# Side-chain swaps in a nanobody against a C-glycoside deglycosidase domain protein

A lone tyrosine stood out at the binding site, on a loop among mostly aliphatic residues and lysines. It belonged to the target, an archaeal C-glycoside deglycosidase beta subunit domain-containing protein.

Target: MVKVPSFLLKKLYVKGSLKNTEDGFSFQIKNVLADATINEPMKVFVDGKEIDPANITLTVDSETIAVADVSSAKPFPFKVKMQITISVKGEPLSPGPHKIKIITSTKEYGVVTFEVSDKI

Starting nanobody: EVQLVESGGGVVQPGGSLRLSCAASGFTLSKYFTYWYRQAAGIERELIASILPAGDTEYVDSVKGRFTISRDNSENTMYLQMNSLRAEDTGLYYCAAGEPLKGNSMKLYWGQGTLVTVSS

The predicted pose of the binder on its target:
Amino acid sequence: MVKVPSFLLKKLYVKGSLKNTEDGFSFQIKNVLADATINEPMKVFVDGKEIDPANITLTVDSETIAVADVSSAKPFPFKVKMQITISVKGEPLSPGPHKIKIITSTKEYGVVTFEVSDKI
Amino acid sequence: EVQLVESGGGVVQPGGSLRLSCAASGFTLSKYFTYWYRQAAGIERELIASILPAGDTEYVDSVKGRFTISRDNSENTMYLQMNSLRAEDTGLYYCAAGEPLKGNSMKLYWGQGTLVTVSS
């Protein structure tokens, strides 16, 4: 039993997807690894600062849900090949590189954590 | 029981082609992180290609454009198509599969290896 190499976990992030929006910024993740059931609000950190879950939404296809509404009673299925836009309401990000860390709890695999760098 | 069996190795002239097969039994190959490694004499095994459950592939620079990893889910078999072979491609080729586990970990399974010799 060994740790999954960080370069494989980083493939969950869609490189180059970080962009500013009208009311904040967004990026994308794609499940390239394994079918999972997200059963708690995901945690998002940008440059080491945790984003309030009330300001985070998930969009898949045309359906949008609040990150804060995800729970064991209302889980979010994240199947292999699904691509999700993560939208953050807040100040736009400055030009240049930013670190994005995601901590998510899954029923099947427990807590999954990865960190990437992307730029505006 | 989990098994991986490589085949298709042999002796080939520079510029030639070989197709390696990795037949898996006891598990569903497409649910695992799957890899080809190679080992030249006196050197540690090196990762050369990977295919993820979603079908995404990665290659090291030394084989990009020459080697193609693929998976046939109906046959539970992974392949490595090797074209434009060079003397430095000589080595023992292993397939490997990583079962994703909790805590960002995986359990690795290895085949016995198949020998590829590129010489004039």

All structures and binding changes here were computed, and none was measured. Numbering runs sequentially along each chain and follows no antibody scheme. Each mutant was compared with the template, the best design up to that point.

## 1. E58Q and K102V

The binder was altered by E58Q in CDR2 and K102V in CDR3, and its predicted grip was greatly loosened. E58 had formed a salt bridge with target K11, and K102 had rested against target E108 and Y109. Both charges went at once and the mutant could not be placed reliably, so neither swap could be singled out.

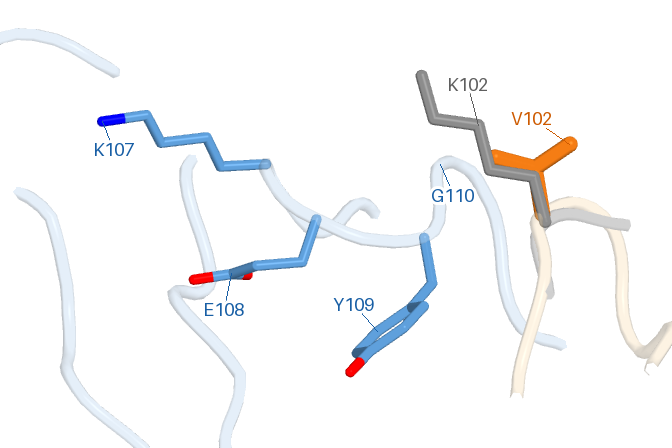
K102V is shown with the old side chain gray, the new one orange, and target K107, E108, Y109 and G110 blue. The close-ups each come from a single predicted structure, whose polar contacts are dashed; the description keeps to bonds found in a majority of the models.

## 2. A54V and M106T

After A54V in CDR2 and M106T in CDR3, the binder was predicted to bind more loosely. A54 had shared a backbone hydrogen bond with target V32. M106 had shared one with target V2 while touching V2, V4 and P5. Both replacements branch at the beta carbon, which might hinder backbone pairing, but the pose was too uncertain to tell.

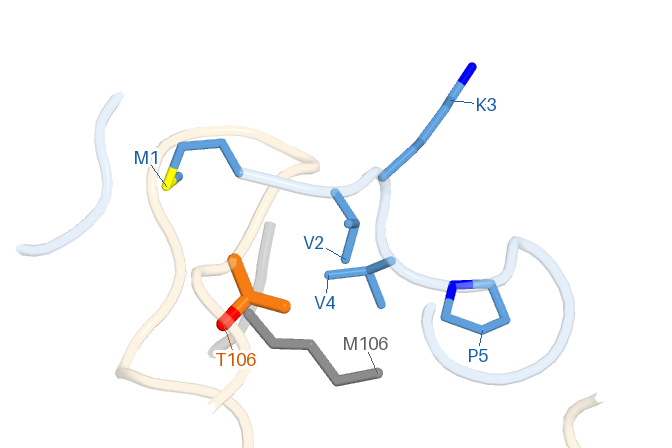
M106T is shown beside target M1 through P5.

## 3. N104M

The modelled grip of the N104M mutant neither tightened nor loosened appreciably. This CDR3 residue kept its backbone bond to target V4 and its contact with L9. It traded a hydrogen bond to the target T113 backbone for packing against V4 and V112, while binder S105 left target M1. The added nonpolar contact may have offset those losses. The template kept asparagine.

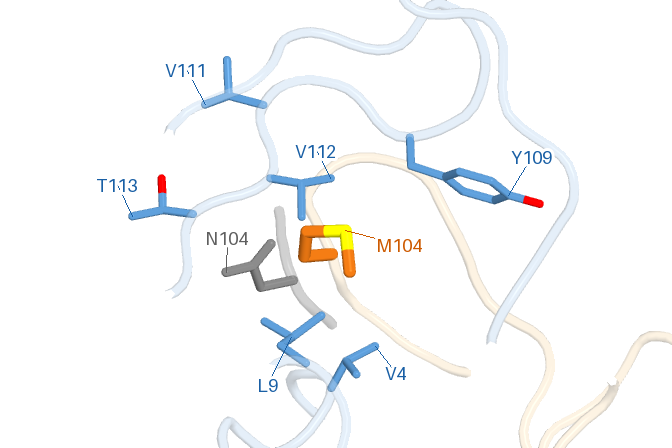
N104M is shown among target V4, L9, V112 and T113.

## 4. A54V

The binder was altered by A54V alone, which greatly loosened its predicted grip. No dependable pose emerged, but alanine had sat backbone to backbone with target V32, where valine may not fit. Why the penalty was milder alongside M106T remained unexplained.

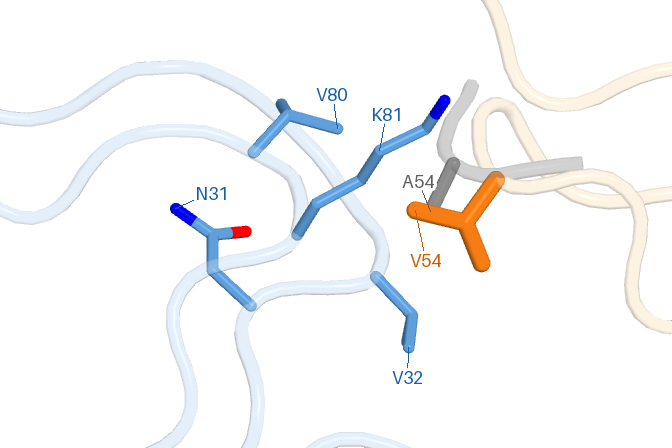
A54V is shown near target N31, V32, V80 and K81.

## 5. L52F

After L52F in CDR2, the binder was expected to bind far more loosely. Leucine had nestled among target L8, K11, V32 and L33, bridging a helix and a loop. A rigid ring was perhaps too large for that space, though the mutant's placement was uncertain.

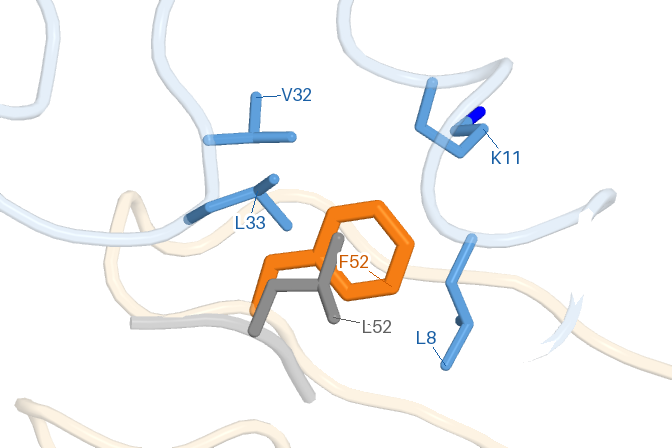
L52F is shown with target L8, K11, V32 and L33.

## 6. P100N and G103A

With P100N and G103A in CDR3, the computed grip loosened sharply. P100 had leaned on target Y109, and the G103 backbone had hydrogen-bonded to target K3 and Y109. Proline and glycine both shape loops, so either swap might have distorted CDR3. No trustworthy pose was available to check.

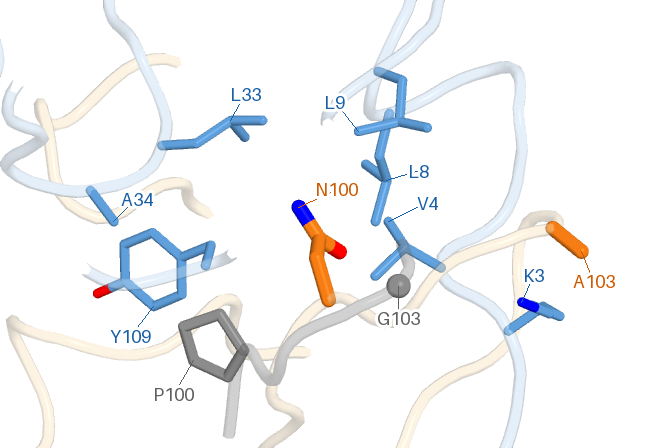
P100N and G103A are laid onto the template's pose, near target K3, V4 and Y109.

## 7. L101D

Altering CDR3 by L101D greatly loosened the predicted grip. Leucine had touched target M1, a nonpolar partner that probably offered little to a short, charged aspartate. The new contacts could not be assigned with confidence.

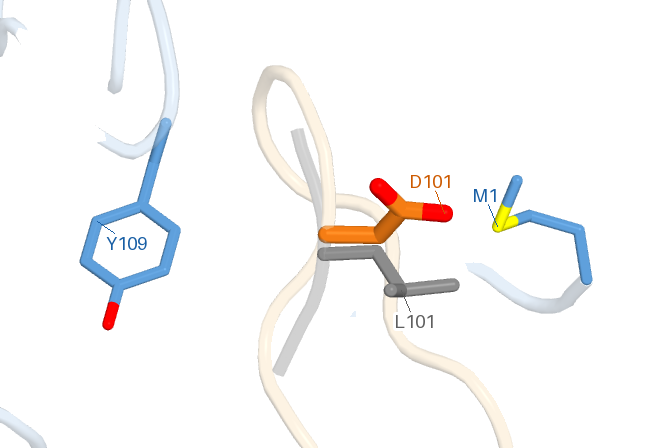
L101D is shown with target M1 and Y109.

## 8. N104F

After N104F, the binder was predicted to bind much more loosely. Asparagine had linked the backbones of target V4 and T113, and the mutant gave no reliable pose. Since flexible methionine had been tolerated, the ring's shape was a likelier problem than its nonpolar character.

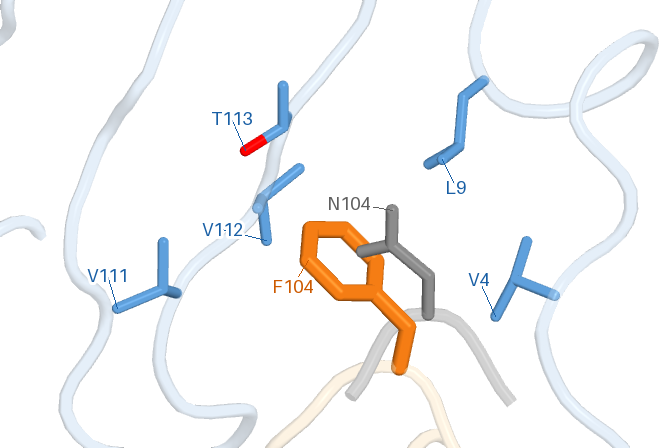
N104F is shown among target V4, L9, V112 and T113.

## 9. F33L

The predicted grip of the F33L mutant tightened greatly. In CDR1, phenylalanine had touched target V4, L8 and L33, whereas leucine reached only target L33. Meanwhile, binder framework residue L47 gained contact with target F7. The smaller side chain may have let the nanobody settle against the target's helix. This mutant became the template.

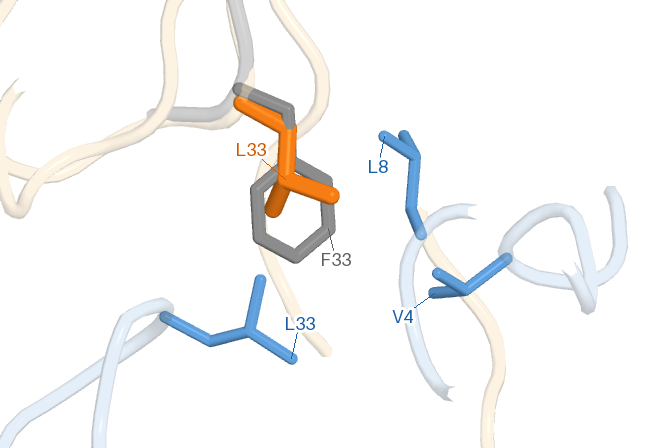
Binder swap F33L is shown with target V4, L8 and L33.

## 10. L101F

The new template was altered by L101F, and its modelled grip was greatly loosened. Phenylalanine touched target M1 just as leucine had, so the contacts did not explain the drop.

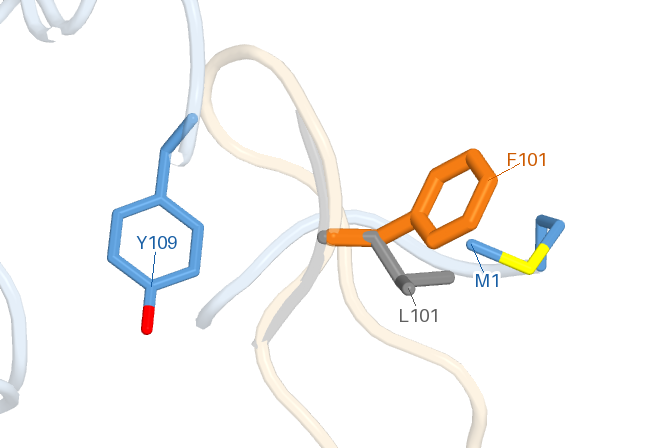
L101F is shown with target M1 and Y109.

## 11. N104D

After N104D, the binder was expected to bind far more loosely. Aspartate kept the backbone bond to target V4 and touched K3, but lost target L9 and the bond to T113. Binder G103 also lost its bond to target K3. Aspartate matches asparagine in size but cannot donate a side-chain hydrogen bond, and its charge probably suited these nonpolar surroundings poorly.

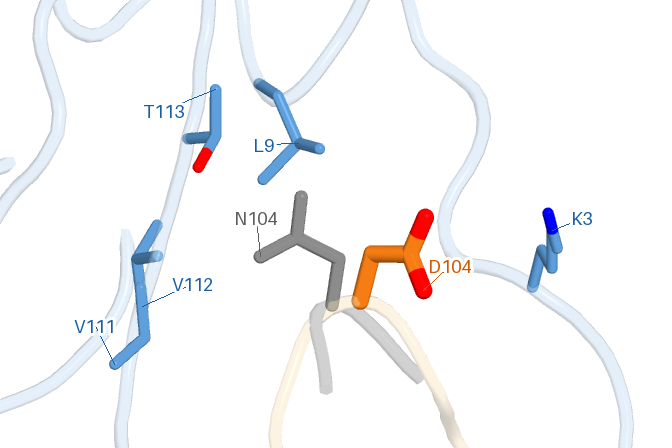
N104D is shown among target K3, L9, V112 and T113.

## 12. L52I

The computed grip of the L52I mutant loosened sharply. Leucine had fitted among target L8, K11, V32 and L33, while its isomer could not be placed confidently. Together with L52F, this suggested that the position depended on leucine's particular shape.

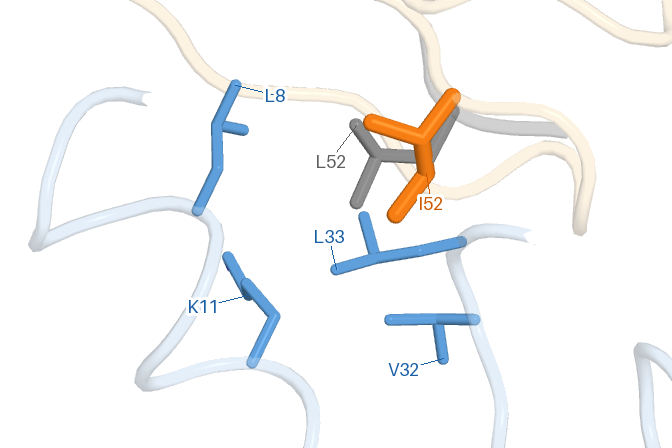
L52I is shown with target L8, K11, V32 and L33.

## 13. M106Q

The binder was altered by M106Q, which tightened its predicted grip. Glutamine kept the backbone bond to target V2 and still touched V4, but no longer packed against V2 or P5. Binder S50 and E58 gained target L8, and binder L101 shifted from target M1 to Y109. Binder D56 lost its salt bridge to target K30, and binder K102 left Y109. A long polar side chain may suit this spot, though so many shifts obscured the cause. The swap was carried forward.

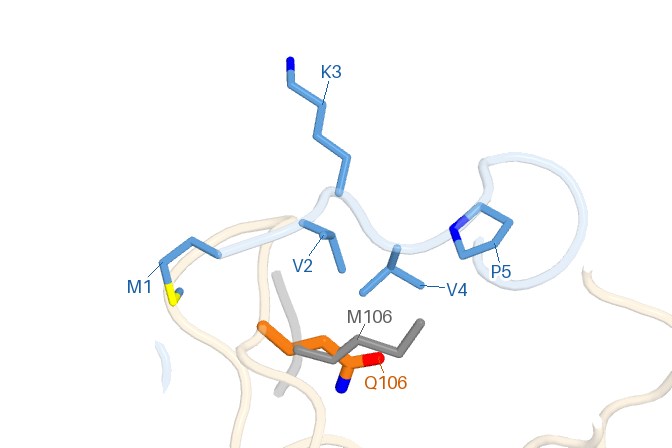
M106Q is shown beside target M1 through P5.

## 14. N104I

After N104I, the binder was predicted to bind much more loosely. Asparagine had hydrogen-bonded to target V4 and T113 and touched L9 and T113. The mutant's pose was uncertain, but isoleucine's branch next to the backbone might crowd a space that accepted methionine.

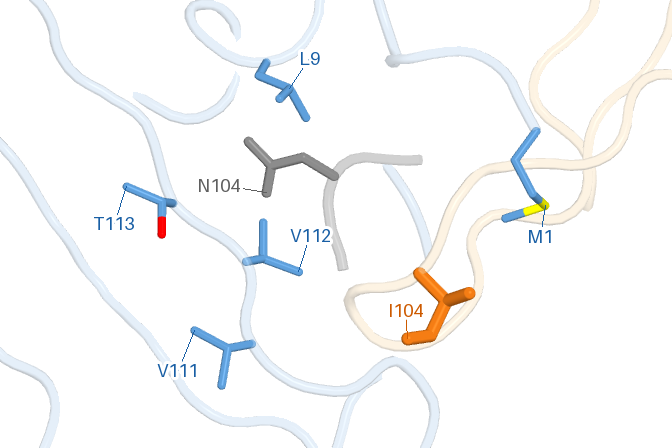
N104I is laid onto the template's pose, near target M1, L9, V112 and T113.

## 15. E58H and P100L

With E58H and P100L, the modelled grip tightened. Histidine gave up the salt bridge to target K11 and the contact with L8, lying instead against F7 and K11. L100 touched target Y109, as proline had. Binder T57 gained a backbone hydrogen bond to target K11, and binder D56 and L101 regained target K30 and M1, respectively. Binder L101 and G103 let go of Y109, and binder K102 left M1. Neither swap was tested alone, so the credit went to the pair, and both entered the template.

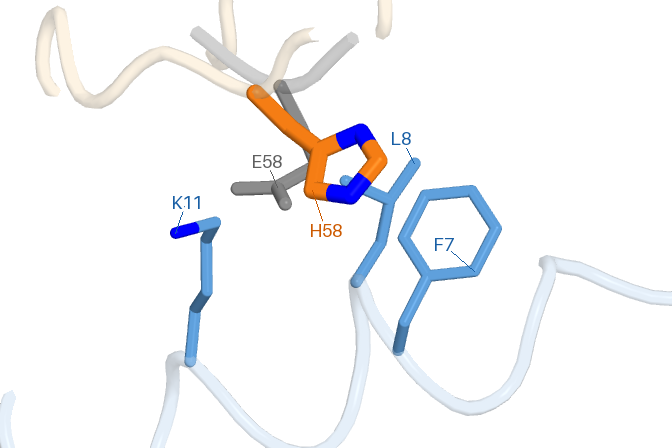
E58H is shown with target F7, L8 and K11.

## 16. P53A

Altering CDR2 by P53A loosened the predicted grip. Alanine kept proline's contact with target L33 and added V80 and a backbone bond to V32, but binder L33 lost target L33. Proline's stiffening of the loop may have mattered more than the extra contacts. The template kept P53.

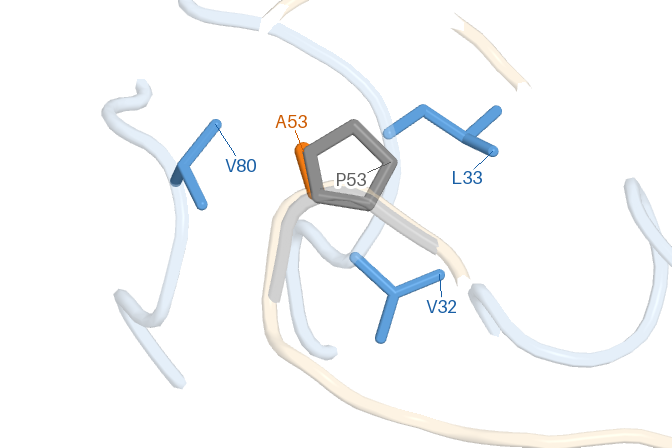
P53A is shown with target V32, L33 and V80.

## What the target wanted

The best design carried F33L, E58H, P100L and M106Q, and was predicted to bind far more tightly than the start.

Final nanobody: EVQLVESGGGVVQPGGSLRLSCAASGFTLSKYLTYWYRQAAGIERELIASILPAGDTHYVDSVKGRFTISRDNSENTMYLQMNSLRAEDTGLYYCAAGELLKGNSQKLYWGQGTLVTVSS

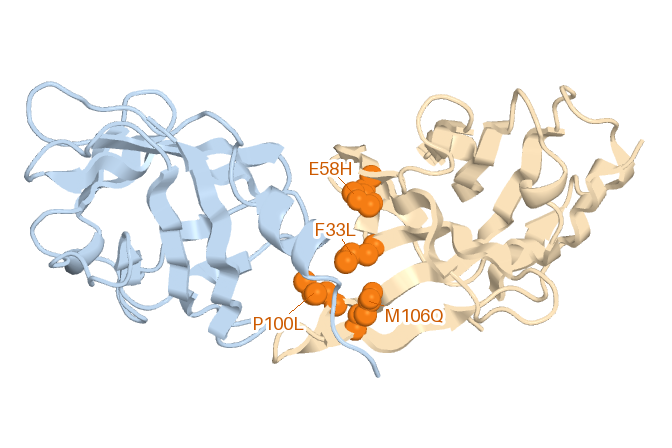
The final complex is shown with the target pale blue, the binder pale orange and the changed side chains as orange spheres.

Against the target's nonpolar patch of L8, V32 and L33, the predictions favored leucines at binder positions 33 and 52, along with rigid P53 and small A54. Nearby, binder D56 paired with target K30, and binder H58 lay against target F7 and K11. That histidine was favored jointly with binder L100 on target Y109.

CDR3 held the target's N-terminal stretch through backbone hydrogen bonds from G103, N104 and Q106. Here the predictions favored leucine at 101, glutamine at 106, and asparagine at 104, where methionine did about as well in the starting design.

The predictions argued against phenylalanine at binder positions 33, 52, 101 and 104, aspartate at 101 and 104, and beta-branched side chains at 52, 54 and 104.